The target is the helix-turn-helix type 11 domain-containing protein.

Target sequence: MVDPGRETQYTESDVIEVFRDRTDYAEPLTASEVAEQLGCSRRTALNRLHDLQDETDVTSKKVGGRSRVWWIPVRMDG

Starting antibody Fv, numbered sequentially along each chain: VH: QVQLVQSGAEVKKPGASVKVSCKAFGYTFTKYDIHWVRQAPGQGLEWVGWIRPRKGETNYAQKFQGRVTMTRDTSISTAYMELSRLRSDDTAVYYCARSFGIINIFFIWGQGTMVTVSS VL: DIQMTQSPSSVSASVGDRVTIACRASESIRHHLNWYQQRPGKAPQLLIYAASQLQSGVPSRFSGSGSGTDFTLTINSLQPEDFATYYCQQDYRTPYTFGGGTKLEIK

All structures are computed, and every statement about binding is a prediction from the modeled interface, not a measurement.

The first candidate carries heavy-chain Y32N, and predicted binding is improved. In CDR-H1, Tyr32 rests against target Asp57, whereas Asn32 hydrogen-bonds to it. A small amide plausibly suits this carboxylate better than a ring does. Heavy-chain Arg54 also trades its salt bridge with target Glu55 for a hydrogen bond to the target Asp54 backbone. This candidate becomes the reference, the design on which further mutations are made and judged.

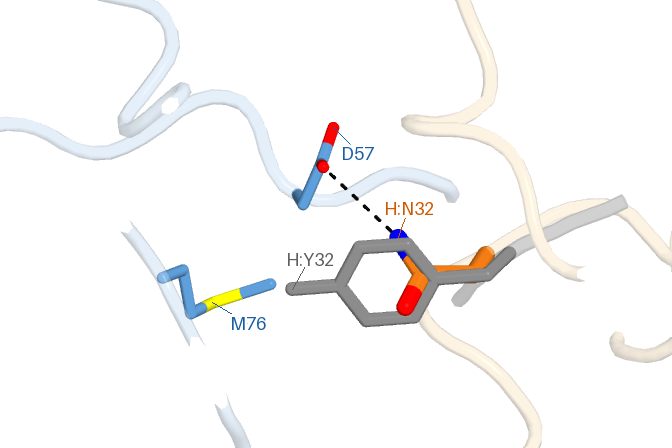
Heavy-chain Y32N near target Asp57 and Met76, with the old side chain gray, the new one orange and target residues blue. Only one of the repeated predictions is pictured each time, with dashes for its possible hydrogen bonds; some don't hold up in repeat predictions, and the text doesn't count them.

Heavy-chain T30K with light-chain H32D is expected to give a much weaker binder. In CDR-L1, His32 lies against target Arg20 and hydrogen-bonds to its backbone and to target Tyr25. Asp32 offers only a salt bridge with that arginine, probably a poor exchange. Heavy-chain position 30 also loses its marginal contact with target Glu55, so either mutation may contribute.

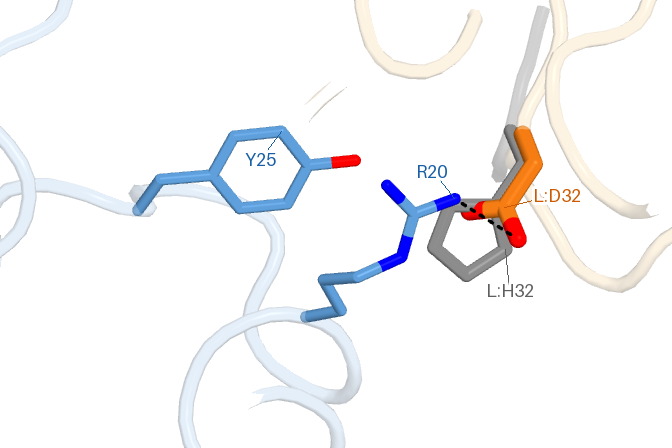
Light-chain H32D with target Arg20 and Tyr25.

Light-chain A50L, in CDR-L2, is predicted to be deleterious. Leucine meets target Tyr25 just as alanine does, but light-chain His31 loses its hydrogen bond to the target Arg20 backbone and its packing against target Asp21 and Arg22. The extra bulk may disturb the neighboring CDR-L1.

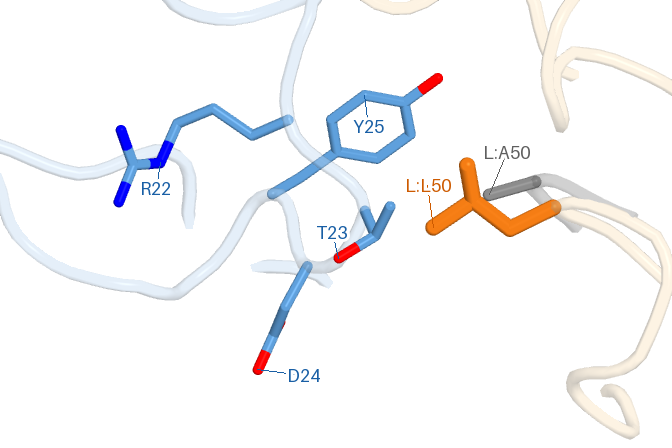
Light-chain A50L beside target Arg22, Thr23, Asp24 and Tyr25.

The light-chain framework mutation Y49F leaves predicted binding essentially unchanged and is not kept. Phenylalanine preserves the contacts with target Tyr25 and Val74 and adds one with Arg75, suggesting that the hydroxyl contributes little.

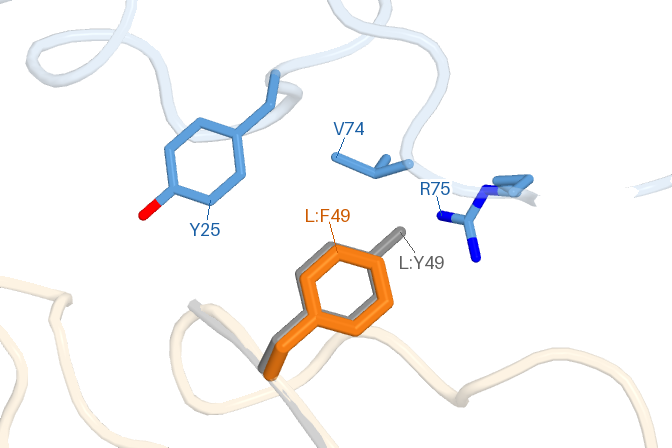
Light-chain Y49F with target Tyr25, Val74 and Arg75.

The candidate combining light-chain Q53R and Y92D ranks higher and becomes the reference. In CDR-L2, Gln53 only grazes target Thr23, while Arg53 hydrogen-bonds to its backbone and lies against target Asp24, despite approaching the positive target Arg75. In CDR-L3, Asp92 retains tyrosine's backbone hydrogen bond to target Arg20. Light-chain Arg30 gains a salt bridge with target Glu17, though it too nears a like charge, target Arg20. The reach of Arg53 toward an acidic loop may help, but neither mutation is tested alone.

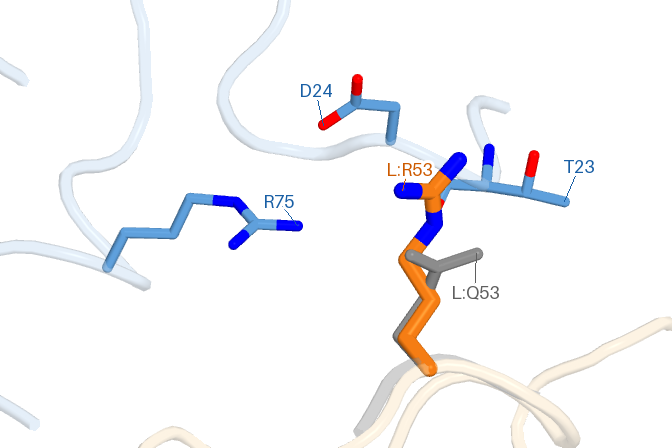
Light-chain Q53R near target Thr23, Asp24 and Arg75.

With heavy-chain I105R in CDR-H3, predicted binding is greatly reduced. Isoleucine sits against target Tyr25; arginine gives this up and hydrogen-bonds to the target Val74 backbone. Heavy-chain Phe100 also shifts from target Asp57 and Ile72 toward Arg75 and Met76. A long, charged side chain apparently unsettles the loop's hydrophobic packing.

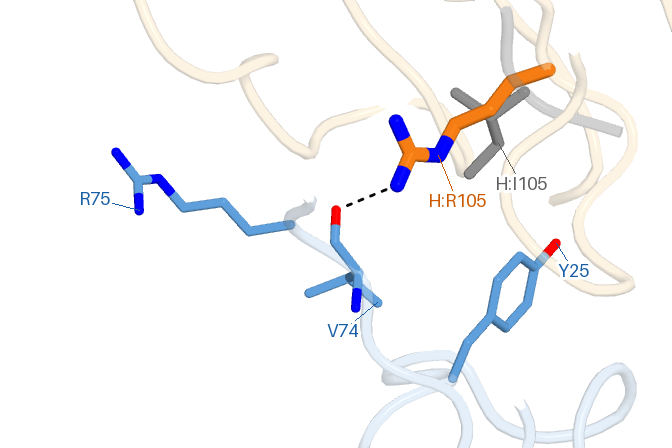
Heavy-chain I105R with target Tyr25, Val74 and Arg75.

Heavy-chain I102F and I103L together are predicted to be neutral, and the reference stands. In CDR-H3, Phe102 keeps target Ile16 but exchanges Phe19, Val58 and Ile72 for Leu52 and Thr56. Heavy-chain Leu103 touches target Arg20, Tyr25 and Ile72, as isoleucine does. One set of largely hydrophobic contacts seems to substitute for another.

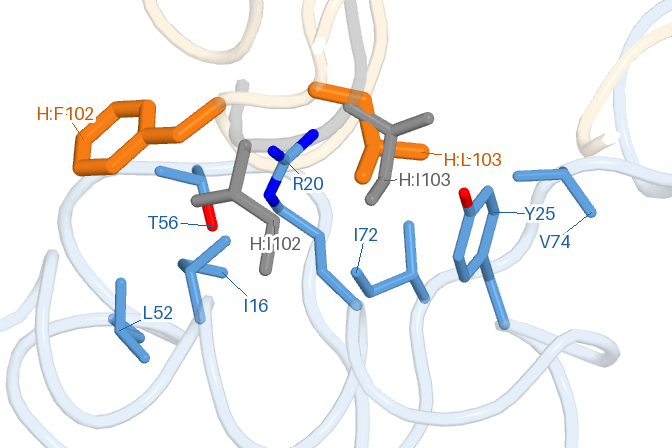
Heavy-chain I102F and I103L among target Ile16, Arg20, Tyr25, Leu52, Thr56 and Ile72.

Pairing light-chain H31Q with R93F gives a candidate that ranks far lower. In CDR-L1, Gln31 preserves histidine's hydrogen bonds to the backbone of target Arg20 and Arg22 but loses its packing along Asp21, Arg22 and Thr23. Light-chain position 93 has no stable target contact in either form. The flat imidazole may supply a fit that the amide lacks, although an indirect effect of R93F is also possible.

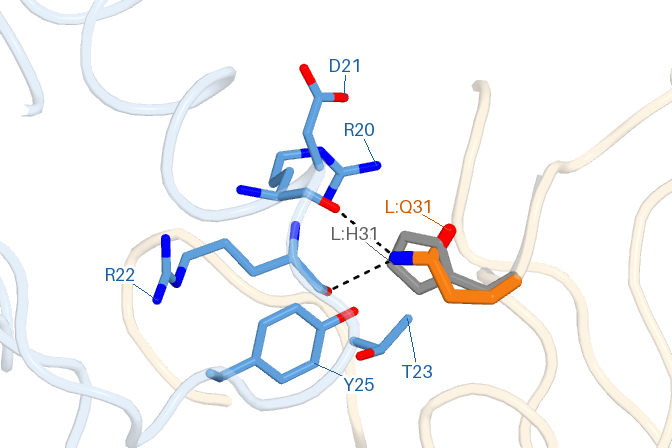
Light-chain H31Q beside target Arg20, Asp21, Arg22, Thr23 and Tyr25.

Heavy-chain G101R with light-chain H31D is predicted to be strongly deleterious. Heavy-chain Arg101 keeps glycine's backbone hydrogen bond to target Asp57, adds one to the Glu55 backbone and contacts Thr56. Light-chain Asp31, however, loses histidine's hydrogen bonds and only brushes target Arg22 and Thr23. A carboxylate is probably ill suited to backbone carbonyls and the nearby target Asp21, but the two mutations are not separated.

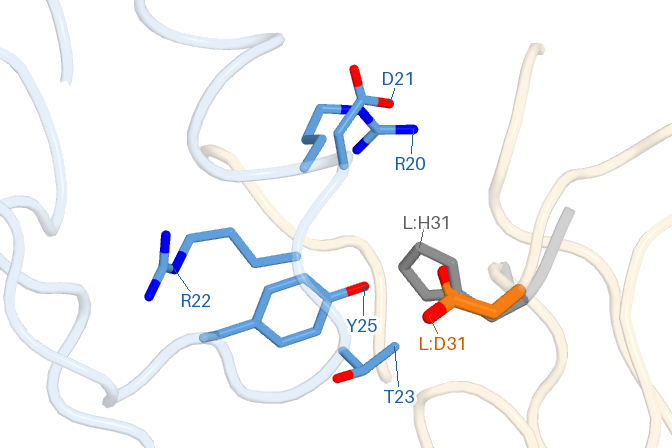
Light-chain H31D with target Arg20, Asp21, Arg22, Thr23 and Tyr25.

The candidate with heavy-chain G101V and I103V is expected to be a stronger binder and becomes the reference. Val101 adds packing against target Thr56 while keeping the backbone hydrogen bond to Asp57. Heavy-chain Val103 holds target Tyr25 and Ile72 but releases Arg20, which heavy-chain Ile102 now contacts while losing target Phe19. Light-chain His31 also gains target Tyr25. The two compact, branched residues may together seat CDR-H3 more closely.

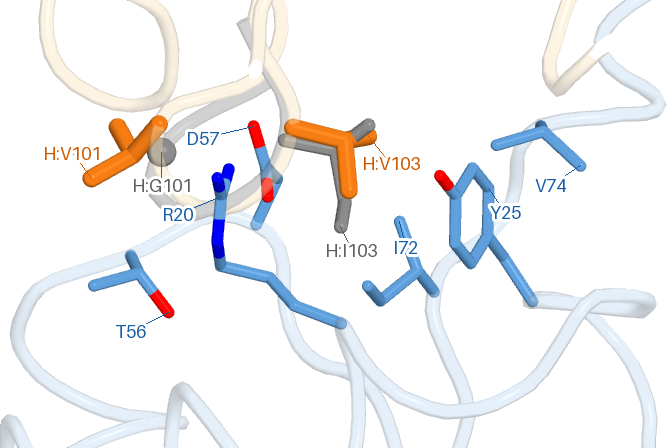
Heavy-chain G101V and I103V near target Arg20, Tyr25, Thr56, Asp57 and Ile72.

Predicted binding is about the same with heavy-chain I102D and light-chain H31L, and neither is retained. Heavy-chain Ile102 contacts target Ile16, Arg20, Leu52, Val58 and Ile72; aspartate keeps only Ile16 and hydrogen-bonds to target Ser13. Light-chain Leu31 loses histidine's hydrogen bonds and touches only target Thr23. A new salt bridge between heavy-chain Arg98 and target Asp57 may compensate in part, but the contacts do not readily explain why such losses are tolerated.

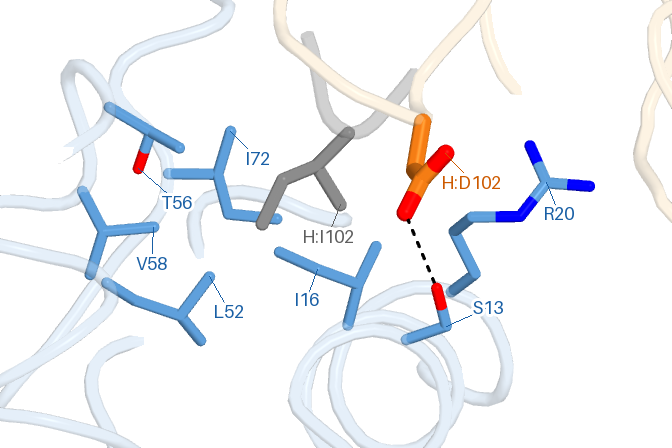
Heavy-chain I102D among target Ser13, Ile16, Arg20, Leu52, Val58 and Ile72.

Heavy-chain I102V alone is predicted to be neutral, leaving the reference in place. Valine retains packing with target Ile16 and Ile72 and the backbone hydrogen bond to Arg20, but no longer reaches Leu52 or Val58. Those additional contacts appear dispensable.

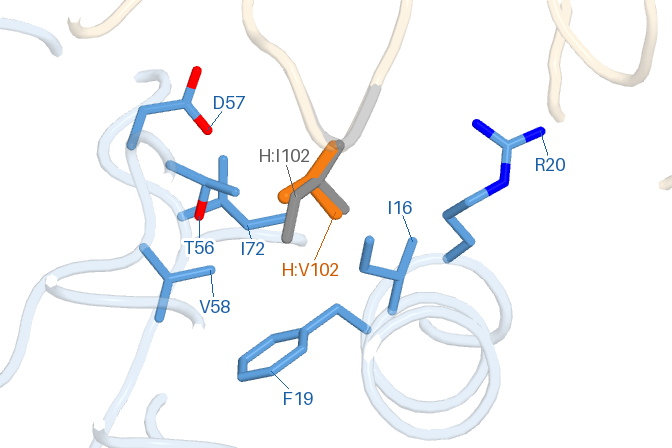
Heavy-chain I102V with target Ile16, Arg20, Val58 and Ile72.

A candidate bearing heavy-chain R98T and V101F ranks lower. Thr98 loses arginine's glancing contact with target Met76. Heavy-chain Phe101 keeps valine's interactions and extends to target Glu55, while heavy-chain Val103 comes away from target Ile72. Either the larger ring or the change at the base of CDR-H3 could shift the loop.

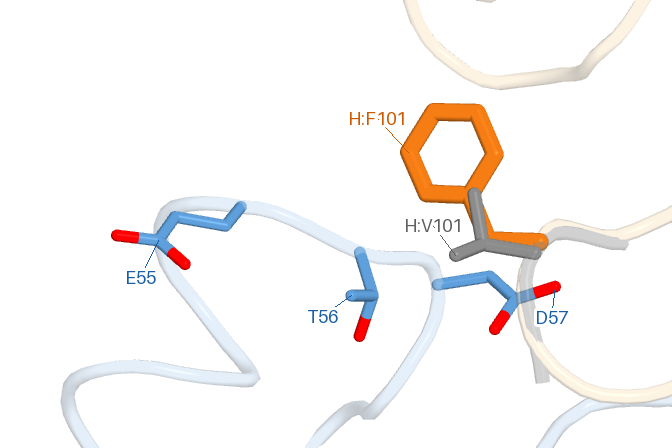
Heavy-chain V101F beside target Glu55, Thr56 and Asp57.

Light-chain H32R and A50W together sharply reduce predicted binding. Arg32 still hydrogen-bonds to the target Arg20 backbone, but loses histidine's bond to that side chain and places a like charge beside it. Light-chain Trp50 spreads from target Tyr25 onto Thr23 and Asp24, while light-chain His31 loses its target Arg20 backbone bond and Tyr25 contact. Repulsion and crowding may both outweigh the added surface.

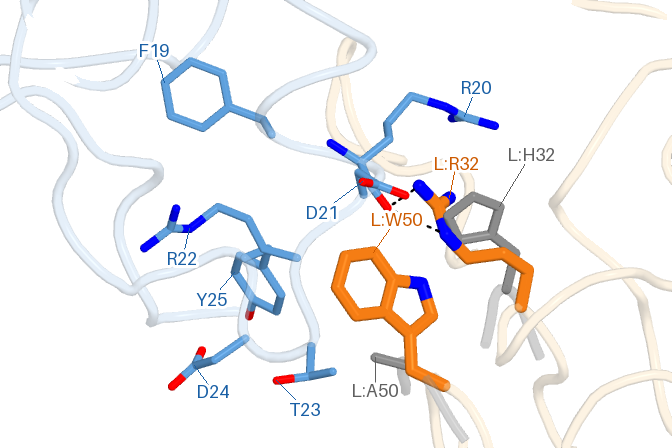
Light-chain H32R and A50W along the target segment from Phe19 to Tyr25.

Heavy-chain F100E with light-chain H32F is expected to yield a far weaker binder. In CDR-H3, Phe100 covers target Asp57, Ile72, Pro73 and Val74; glutamate loses the last two and brings a negative charge close to Asp57. Light-chain Phe32 still rests on target Arg20 but cannot form histidine's hydrogen bonds. Both changes plausibly carry a cost, and heavy-chain Val101 also loses its backbone bond to target Asp57.

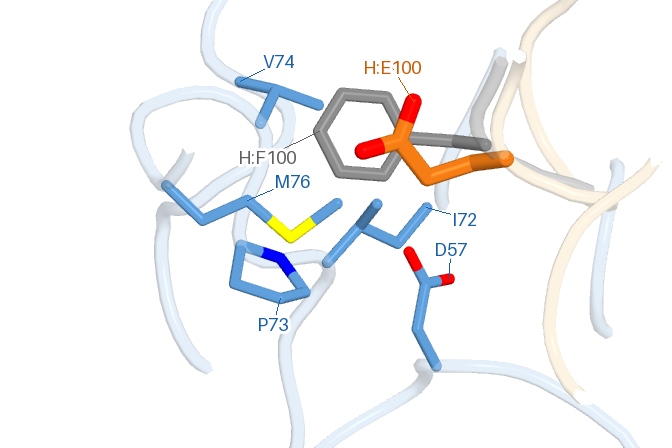
Heavy-chain F100E with target Asp57, Ile72, Pro73, Val74 and Met76.

The combination of light-chain R30M and H32Y is inferior by the score. Arg30 forms salt bridges with target Glu17 and Asp21, whereas methionine scarcely reaches Asp21. Light-chain Tyr32 keeps the packing and backbone bond with target Arg20 but not the bond to its side chain. The lost polar contacts probably matter more than relief of the repulsion between light-chain Arg30 and target Arg20.

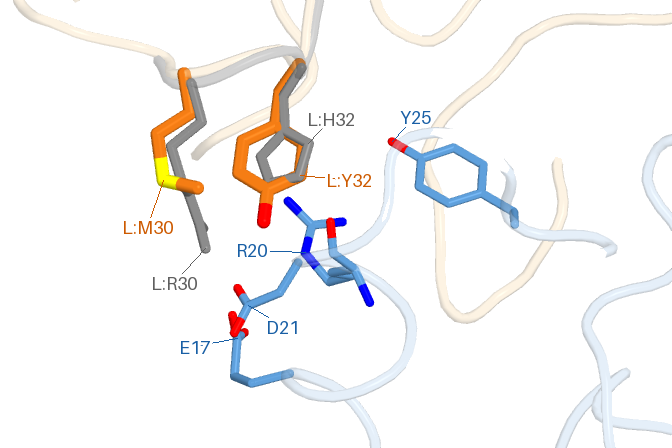
Light-chain R30M and H32Y near target Glu17, Arg20, Asp21 and Tyr25.

Predicted binding is reduced by heavy-chain F100Y with N104Y. Tyr100 keeps phenylalanine's packing and adds hydrogen bonds to the backbone of target Pro73 and Val74. Heavy-chain Tyr104 lies against target Arg20, which asparagine only skims. Light-chain Arg53 loses its bond to the target Thr23 backbone, but the contacts otherwise leave the decline unexplained.

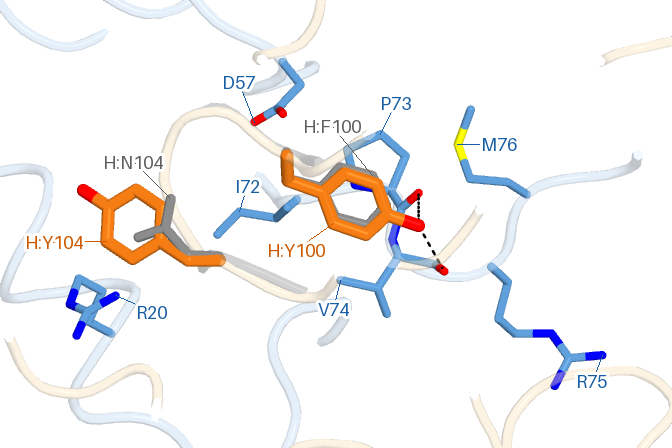
Heavy-chain F100Y and N104Y with target Arg20, Asp57, Ile72, Pro73 and Val74.

Heavy-chain I102T with light-chain A50L ranks about level with the reference and is not adopted. Heavy-chain Thr102 keeps target Ile16 and Ile72, loses Leu52 and Val58, and gains hydrogen bonds to Asp57, which heavy-chain Asn32 releases. Light-chain Leu50 adds target Thr23 and Asp24, while light-chain His31 again loses its target Arg20 backbone bond. Threonine may offset the cost of leucine, although A50L alone is tested only on an earlier reference.

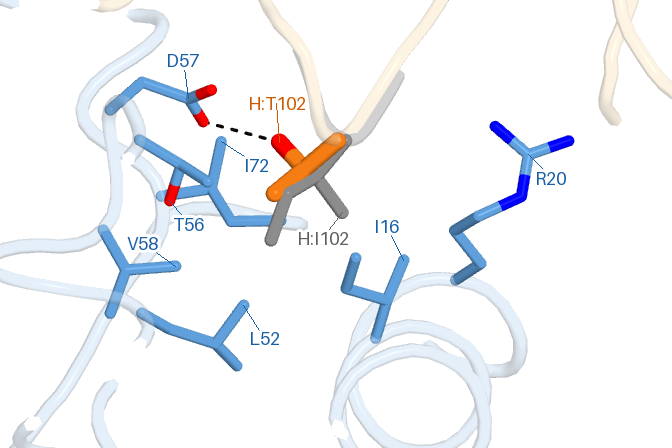
Heavy-chain I102T among target Ile16, Arg20, Leu52, Asp57, Val58 and Ile72.

The best design overall carries heavy-chain Y32N, G101V and I103V with light-chain Q53R and Y92D. It is expected to be a much stronger binder than the starting antibody, and its interface is modeled with moderate confidence.

Final sequence: VH: QVQLVQSGAEVKKPGASVKVSCKAFGYTFTKNDIHWVRQAPGQGLEWVGWIRPRKGETNYAQKFQGRVTMTRDTSISTAYMELSRLRSDDTAVYYCARSFVIVNIFFIWGQGTMVTVSS VL: DIQMTQSPSSVSASVGDRVTIACRASESIRHHLNWYQQRPGKAPQLLIYAASRLQSGVPSRFSGSGSGTDFTLTINSLQPEDFATYYCQQDDRTPYTFGGGTKLEIK

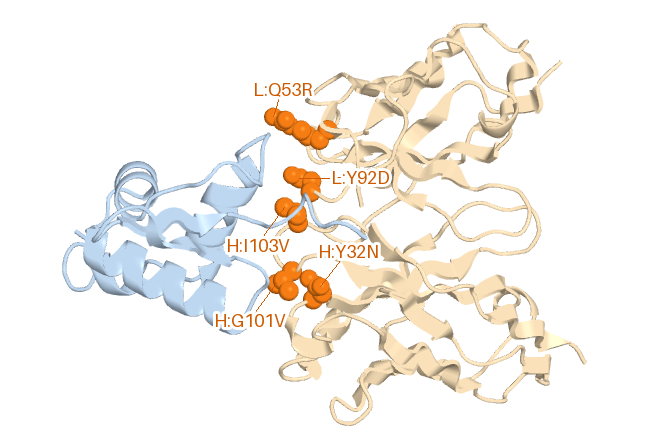
The final complex, with the target pale blue, the antibody pale orange and side chains that differ from the start as orange spheres.

The predictions favor a hydrophobic CDR-H3 against target Ile16, Tyr25 and Ile72 through Val74. On the heavy chain, this means phenylalanine at 100, valines as a pair at 101 and 103, and isoleucine rather than arginine at 105. Heavy-chain position 102 is permissive despite its broad contacts, accepting valine alone and aromatic, polar or acidic residues alongside other mutations. Target Asp57 is best met by hydrogen-bond donors, here heavy-chain Asn32 and the Val101 backbone.

Along target Glu17 to Tyr25, the predictions favor polar light-chain side chains: arginines at 30 and 53 facing target Glu17, Asp21 and Asp24, and histidines at 31 and 32 that both pack and hydrogen-bond. Either tyrosine or phenylalanine serves at light-chain 49, and alanine is the safest choice at 50, where bulk tends to loosen His31. Every candidate replacing light-chain His32 ranks lower, as do those with glutamine or aspartate at light-chain 31 or glutamate or tyrosine at heavy-chain 100. These changes are best avoided, with the caution that each is seen only alongside a second mutation.